# Mutating a minibinder against a Mycoplasma surface protein

A serine in a target loop lies where two binder helices meet the surface, with a stretch of hydrophobic side chains nearby. The target is a BspA family leucine-rich repeat surface protein from Mycoplasma capricolum, and the binder has 91 residues. Every structure and binding change here comes from a computer model's assessment of predicted interfaces, with nothing measured.

Target sequence: MTIVQKNTKKVPKHLPLKINSLDETFKGLKSEKIENLEKWDTKNIKFLTKTFVDTDNFNQSINSWDVSNVIDMTKAFAGAKKFNIKFKFLRYIKG

Starting binder: EKEELKEFLKVFKRQEKVFLKVVGSSGGDDSPESERIVINLILSSLGKYIEKLGAKSLREAIKYLSKRKGEKPGYKEFIKELIKIIKEKLQ

Co-folded model of the target and the binder:
Amino acid sequence: MTIVQKNTKKVPKHLPLKINSLDETFKGLKSEKIENLEKWDTKNIKFLTKTFVDTDNFNQSINSWDVSNVIDMTKAFAGAKKFNIKFKFLRYIKG
Amino acid sequence: EKEELKEFLKVFKRQEKVFLKVVGSSGGDDSPESERIVINLILSSLGKYIEKLGAKSLREAIKYLSKRKGEKPGYKEFIKELIKIIKEKLQ
Repeated sequence: MTIVQKNTKKVPKHLPLKINSLDETFKGLKSEKIENLEKWDTKNIKFLTKTFVDTDNFNQSINSWDVSNVIDMTKAFAGAKKFNIKFKFLRYIKG
Repeated sequence: EKEELKEFLKVFKRQEKVFLKVVGSSGGDDSPESERIVINLILSSLGKYIEKLGAKSLREAIKYLSKRKGEKPGYKEFIKELIKIIKEKLQ
């Protein structure tokens, strides 16, 4: 999937079934949130390399994402300054 | 059920490799915060498979995870957190 524009605030509701990589897709994103992103079915995604690298303001929960088939998350959140919100595992189990 | 347990173990082994690759990176700008986000996503995804397991399978999962050995930084903590999630479901 190609890199989105840095000020992107909305993506399509559905991730195309052919997409198996989100490498660098949101690199350098300036937006705090992206509408529909949490709705994406990520089960076919195998690569998340640098997906949110160098994001300054992005702080949206993506706990809905299924990363079970991912094989590489190298630097997915490197330099993600605001994405430092704590994701506690207890919320995911009790939800 | 035995099929759900097999699926959980398959996913765990894949995510274990992802975890080890992330924490094993040297010379990068990986931060403890960045690493924690990855761990939480992995735990969240594994949690979805744990929710499908019955009590017998949860106990089997704990036995399996308790025997896992790794020397990389944070590996023991990753395993401990996962066992904690499973034990809380057993309550």

The binder's first helix lies along the target from that serine, Ser68, to Met73. Its second runs from target Phe77 and Phe87 back to Ser68, and its fourth reaches the target's C-terminal end. Each variant is built on, and compared with, the best design so far. Mutated residues always belong to the binder, and the partners they touch belong to the target.

## Arg14 to Met, Val22 to Leu

Arg14 hydrogen-bonds to target Asn69 and the Ser68 backbone, while Val22 rests on Met73. Does this variant improve predicted binding?

No, it is a predicted regression. Met14 still lies against Asn69 and Ile71 but makes neither hydrogen bond, and Leu22 loses Met73. The missing polar bonds are a plausible cause.

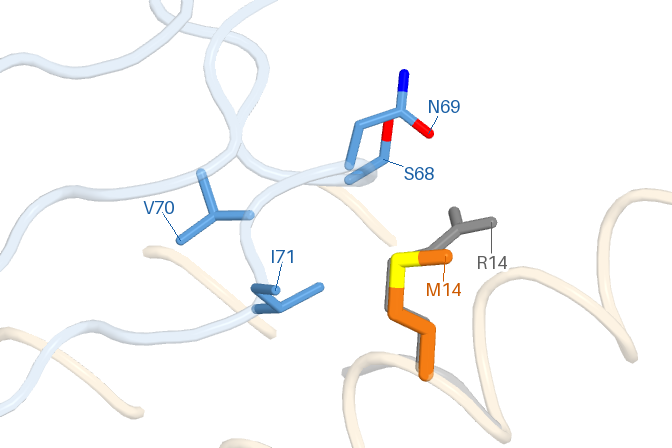
Arg14 to Met beside target Ser68, Asn69 and Ile71, with the old side chain gray, the new one orange and target residues blue. Dashes in these pictures mark polar contacts in a single prediction; a bond that most other predictions lack is treated as absent in the text.

## Lys21 to Ser, Ser45 to Pro, Lys84 to Glu

Lys21 forms a salt bridge with target Asp72, Ser45 hydrogen-bonds to the Val67 backbone, and Lys84 has no steady partner. Could you order this variant and expect binding to hold?

No, predicted binding drops sharply, and the model finds no reliable pose. Proline lacks a hydroxyl and can distort a helix, so it is a suspect, as is the lost salt bridge.

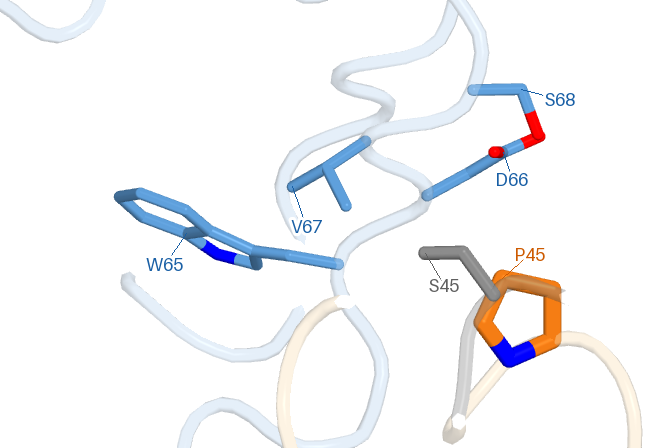
Ser45 to Pro near target Trp65 through Ser68.

## Glu33 to Gln, Ser45 to Pro

Glu33 has no lasting contact, and Ser45 bonds to the target's Val67 backbone. Does this pair weaken or strengthen the modelled grip?

It weakens the modelled grip. Gln33 reaches the backbone of Ala80, Lys81 and Phe83, but Pro45 holds nothing and the binder shifts, costing Arg14 its hydrogen bonds. Proline again seems poorly suited here.

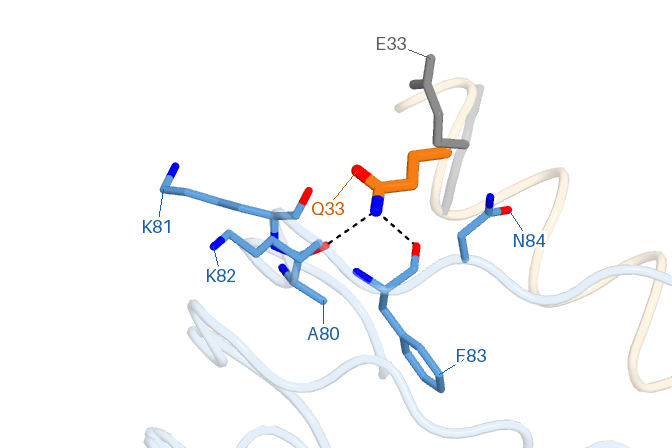
Glu33 to Gln near target Ala80, Lys81 and Phe83.

## Arg14 to Tyr, Gln15 to Met, Ile42 to Trp

Arg14 bonds to target Ser68 and Asn69, Gln15 to the backbone of Val67, Ser68 and Val70, and Ile42 touches Met73. Would these mutations make binding worse or better?

Far worse, the model predicts, with no dependable pose. Methionine cannot replace the amide's hydrogen bonds, and the aromatic rings may crowd the interface.

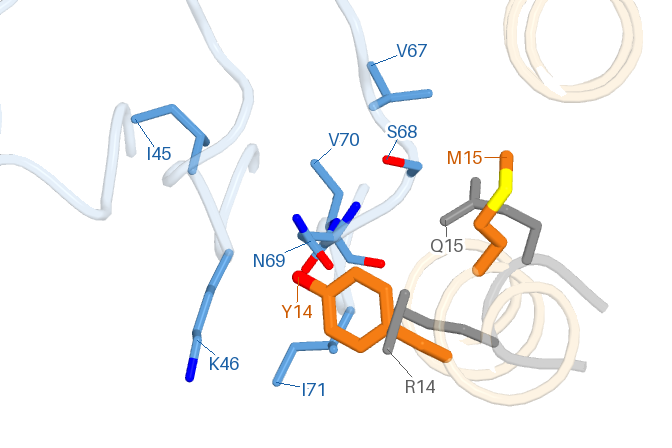
Arg14 to Tyr and Gln15 to Met, laid onto the earlier pose beside target Val67 through Ile71.

## Asp29 to Glu, Glu33 to Asp, Ile37 to Ala

Asp29 grazes target Lys75, Glu33 is unengaged, and Ile37 sits against Phe77, Phe83 and Phe87. Is predicted binding better afterward, or not?

Not better; the prediction is about unchanged. Ala37 keeps Phe77 and Phe83, Asp33 meets Asn84, and Glu29 still grazes Lys75. Position 37 apparently tolerates a smaller side chain.

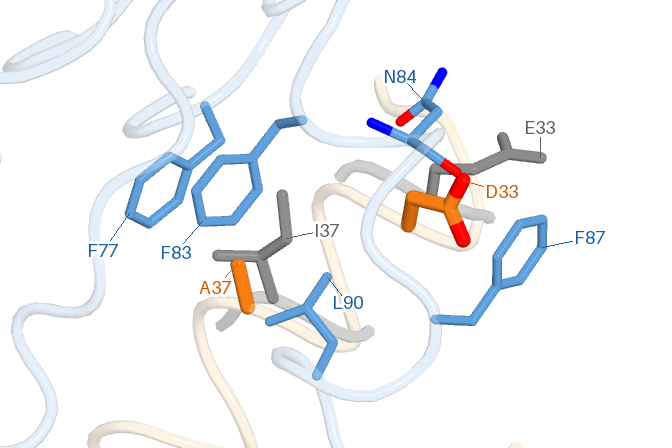
Ile37 to Ala and Glu33 to Asp near target Phe77, Phe83, Asn84 and Phe87.

## Ser45 to Thr, Glu81 to Gln

Ser45 bonds to the target's Val67 backbone, and Glu81 has no steady partner. Would this pair help or hurt the interaction?

It is predicted to help, and both mutations carry forward. Thr45 keeps the hydrogen bond and also nestles against Asp66, Val67 and Ser68, while Gln81 makes no firm contact in this model. Threonine's extra methyl probably fills space that serine leaves open.

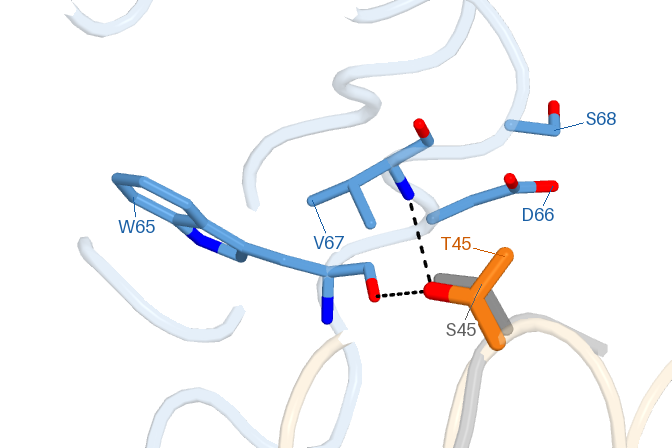
Ser45 to Thr against target Asp66, Val67 and Ser68.

## Val22 to Ile, Asp30 to Glu, Lys84 to Glu

In the best design so far, none of these residues holds the target steadily. Does the variant improve predicted binding?

Yes, it is a predicted improvement, and all three carry forward. Glu30 lies against target Lys75 and hydrogen-bonds to its backbone, Ile22 brushes Met73 and Thr74, and Glu84 stays free. Binder Ser34 also gains a bond to the Ala78 backbone. Glutamate's longer reach at position 30 is a likely contributor, though it is not tested alone.

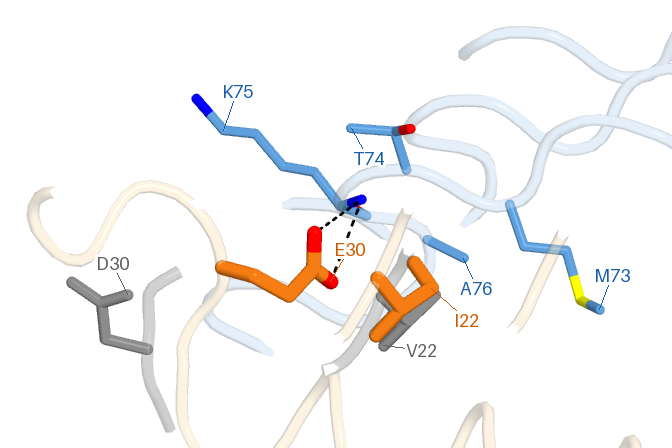
Asp30 to Glu and Val22 to Ile beside target Met73, Thr74 and Lys75.

## Glu33 to Lys, Tyr49 to His, Gln81 to Glu

Glu33 is unengaged, Tyr49 hydrogen-bonds to target Asp66 and Ser68, and Gln81 now leans on Arg91. Could you order this variant and expect binding to hold?

Yes, predicted binding holds about steady, though the mutations are not kept. His49 retains only the Ser68 bond, Glu81 skims Arg91, and Lys33 bonds to the backbone of Ala80, Lys81 and Phe83. Gains and losses may cancel.

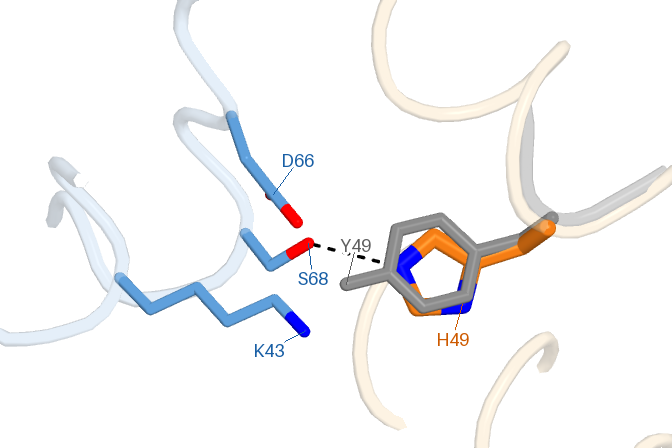
Tyr49 to His near target Asp66 and Ser68.

## Val11 to Met, Ser44 to Phe, Lys48 to His

Val11 touches target Ser68, Ser44 grazes Phe87 and Phe89, and Lys48 bonds to the backbone of Asn63 and Trp65. Does this set weaken or strengthen the modelled grip?

It greatly weakens the modelled grip, leaving no trustworthy pose. Phenylalanine may be too bulky at position 44, and histidine too short to replace lysine.

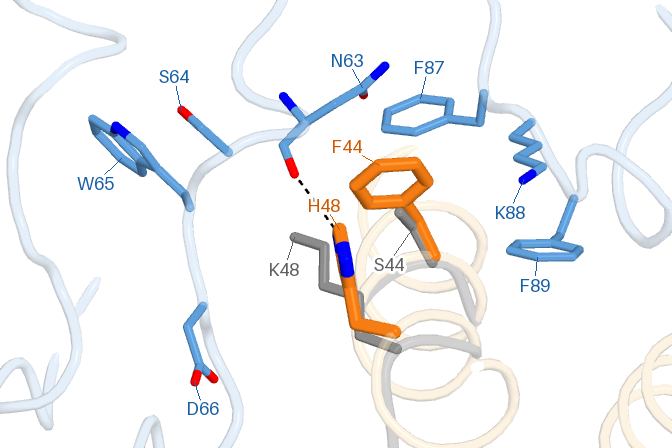
Ser44 to Phe and Lys48 to His near target Asn63, Trp65, Phe87 and Phe89.

## Val11 to Ile, Ile85 to Val

Val11 rests on target Ser68, and Ile85 on Phe89. Would these swaps make binding worse or better?

Neither, by the prediction. Ile11 keeps Ser68, while Val85 trades Phe89 for Leu90 and Ile93. Both positions seem to accept similar branched hydrophobic residues.

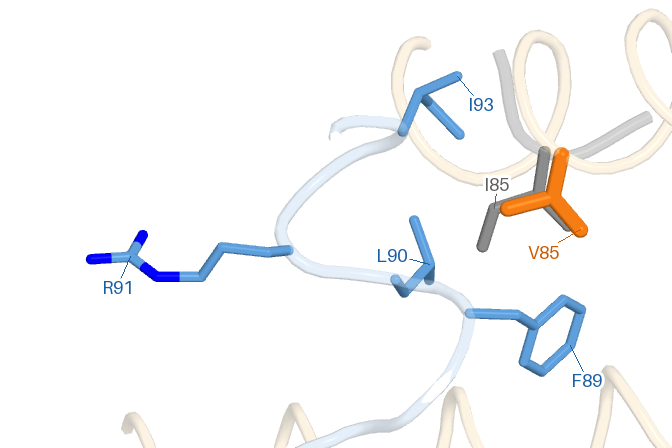
Ile85 to Val near target Phe89, Leu90 and Ile93.

## Asn40 to Phe, Thr45 to Ser, Gln81 to Glu

Asn40 lies against target Phe87 and Leu90, Thr45 against Asp66 through Ser68, and Gln81 against Arg91. Is predicted binding better afterward, or not?

No, the prediction is worse. Phe40 meets Phe87 and Tyr92, Ser45 keeps its Val67 bond but loses Asp66, and Glu81 disengages. Binder Lys48 also loses its backbone bonds, suggesting a looser fit along this loop.

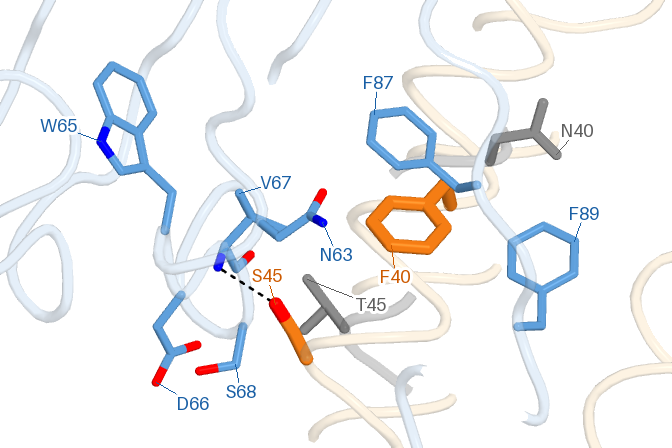
Thr45 to Ser and Asn40 to Phe near target Asp66, Val67, Ser68 and Phe87.

## Thr45 to Asp, Gly47 to Gln

Thr45 fits against target Asp66 through Ser68, and Gly47 only skims Phe89. Would this pair help or hurt the interaction?

It is predicted to hurt badly, and no credible pose emerges. Asp45 would bury a negative charge beside Asp66 and backbone carbonyls, while Gln47 might crowd Phe89.

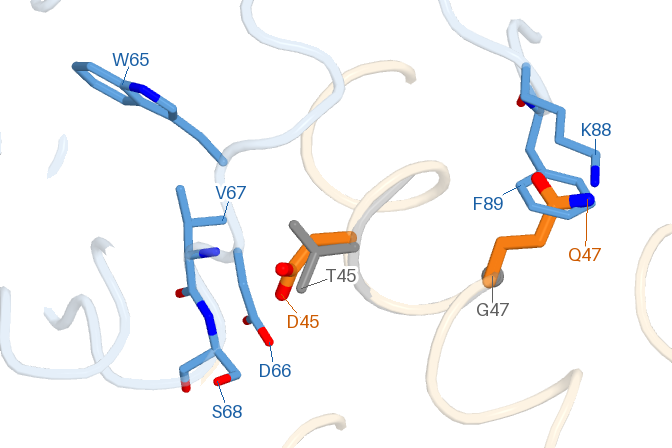
Thr45 to Asp and Gly47 to Gln, laid onto the earlier pose near target Asp66, Val67 and Phe89.

## Gln15 to Glu, Arg36 to Leu, Leu41 to Gln

Gln15 bonds to the target backbone at Val67, Ser68 and Val70, Arg36 is free, and Leu41 contacts Val67 and Phe87. Does this variant improve predicted binding?

No, it is a large predicted regression without a reliable pose. Charged glutamate cannot donate hydrogen bonds as glutamine does, and Gln41 puts a polar group on a hydrophobic patch. Either could be responsible.

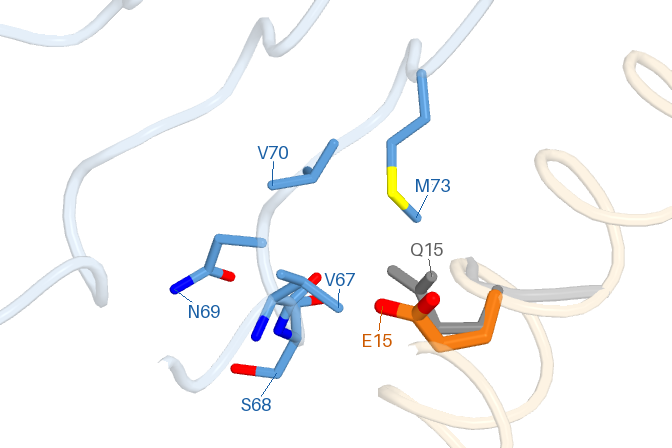
Gln15 to Glu, laid onto the earlier pose beside target Val67, Ser68 and Val70.

## Lys48 to Arg, Tyr49 to Ser

Lys48 bonds to the backbone of target Asn63 and Trp65, and Tyr49 to Asp66 and Ser68. Could you order this variant and expect binding to hold?

Yes, predicted binding stays about level, and the best design so far remains in place. Arg48 preserves the backbone bonds, while Ser49 touches nothing steadily. The tyrosine appears less important than its contacts suggest.

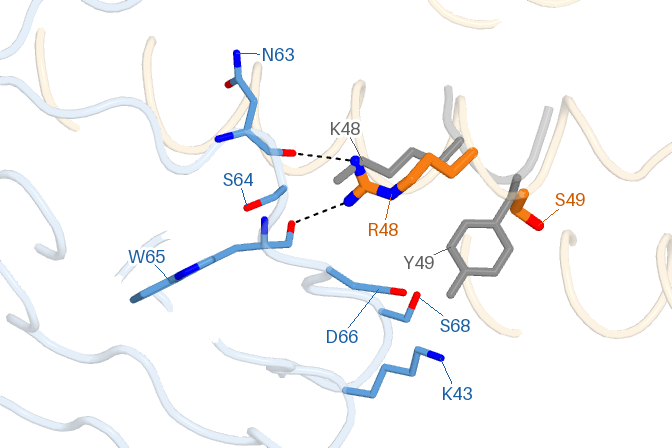
Lys48 to Arg and Tyr49 to Ser near target Asn63, Trp65, Asp66 and Ser68.

## Thr45 to Ser, Gln81 to Glu

Thr45 sits against target Asp66 through Ser68, and Gln81 against Arg91. Does restoring the starting residues weaken or strengthen the modelled grip?

It weakens the modelled grip. Ser45 keeps only Val67, although Glu81 gains a salt bridge with Arg91. Since Glu81 also appears in a variant with little predicted change, the lost methyl is the likelier cause.

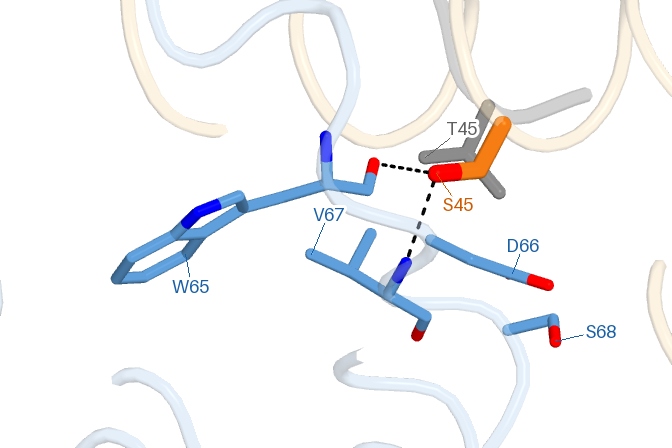
Thr45 to Ser beside target Asp66, Val67 and Ser68.

## Glu30 to Ala, Glu77 to Asp

Glu30 bonds to the target's Lys75 backbone, and Glu77 brushes Tyr92 and Ile93. Would these mutations make binding worse or better?

Worse, the model predicts. Neither new residue reaches the target. Binder Asp29 takes over the Lys75 bond, but Ser34 loses Ala78 and Ile42 loses Met73. Glu30 may help seat this end of the interface.

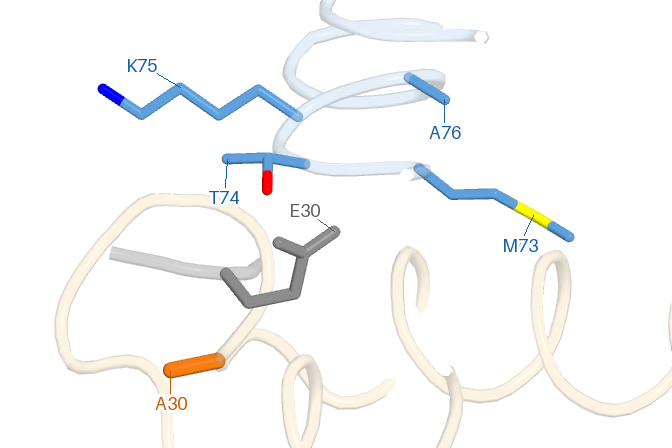
Glu30 to Ala near target Thr74 and Lys75.

## Asp29 to Glu, Glu30 to Gln, Glu51 to Trp

Asp29 and Glu30 both touch target Lys75, and Glu51 grazes Lys88 and Phe89. Is predicted binding better afterward, or not?

No, the prediction is worse, and the pose shifts. Glu29 gains a salt bridge with Lys75, but Gln30 loses the backbone bond and Trp51 finds no partner. This again points to Glu30, without isolating it.

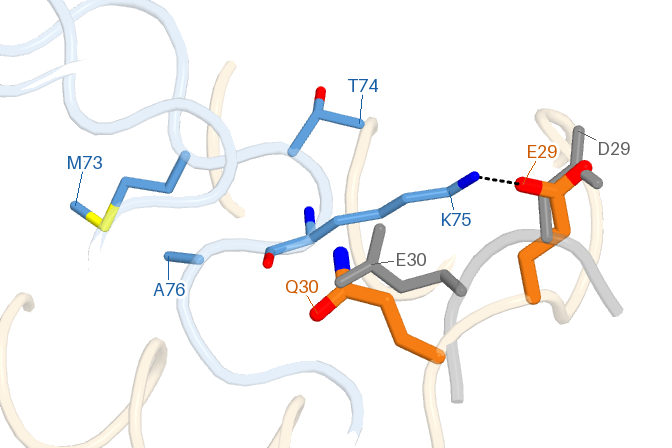
Glu30 to Gln and Asp29 to Glu beside target Lys75.

## Asn40 to Phe, Leu43 to Phe, Thr45 to Phe

Asn40 contacts target Phe87 and Leu90, Leu43 skims Phe89, and Thr45 bonds to the Val67 backbone. Would these mutations help or hurt the interaction?

They are predicted to hurt greatly, and the binder adopts a different pose. Phe40 now meets Ile62, Met73 and Phe77, Phe43 meets Phe89 and Tyr92, and Phe45 touches Val67 and Ser68 without a hydrogen bond. The rings probably cannot fit the original arrangement.

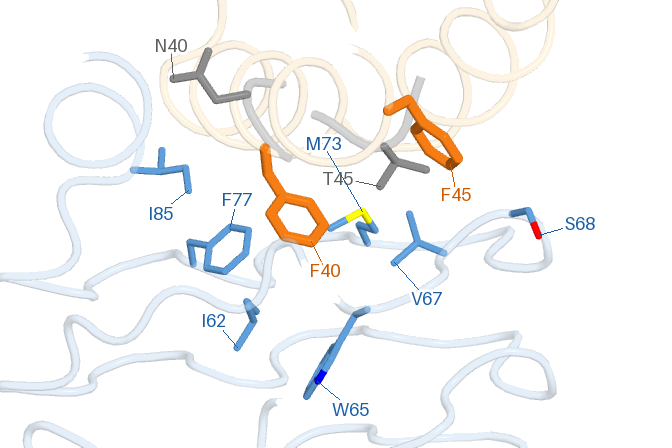
Asn40 to Phe and Thr45 to Phe near target Ile62, Val67, Ser68, Met73 and Phe77.

## What this target wants from a binder

The best design overall carries Val22 to Ile, Asp30 to Glu, Ser45 to Thr, Glu81 to Gln and Lys84 to Glu. It is predicted to bind better than the start, with a confidently modelled interface.

Final binder: EKEELKEFLKVFKRQEKVFLKIVGSSGGDESPESERIVINLILSTLGKYIEKLGAKSLREAIKYLSKRKGEKPGYKEFIKQLIEIIKEKLQ

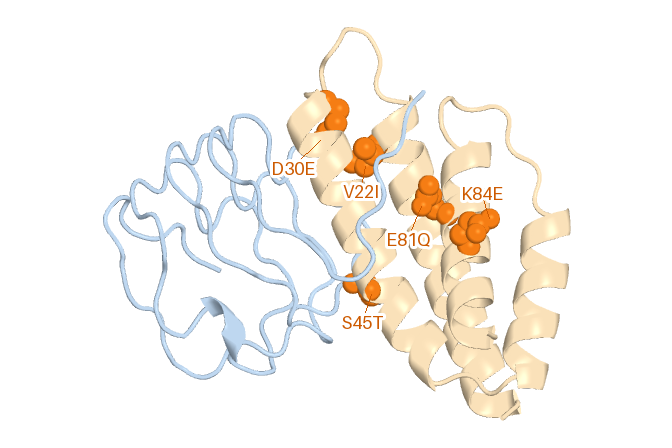
The final complex, with the target pale blue, the binder pale orange and the mutated side chains as orange spheres.

The predictions favor hydrogen-bond donors facing the target's backbone from Asn63 to Val70: binder Arg14, Gln15, Thr45, and lysine or arginine at 48. Position 45 appears to suit a small side chain with both a hydroxyl and a methyl. Glutamate at 30 is favored for reaching target Lys75. Binder Val18, Val38, Leu41 and Ile42 supply aliphatic cover for target Val67, Ile71, Met73, Phe77 and Phe87, while positions 37, 49 and 85 seem more forgiving.

The predictions disfavor proline or aspartate at 45, loss of the donors at 14 and 15, a polar residue at 41, and added aromatic bulk from 40 to 45. Because every variant combines mutations, each of these preferences remains an inference.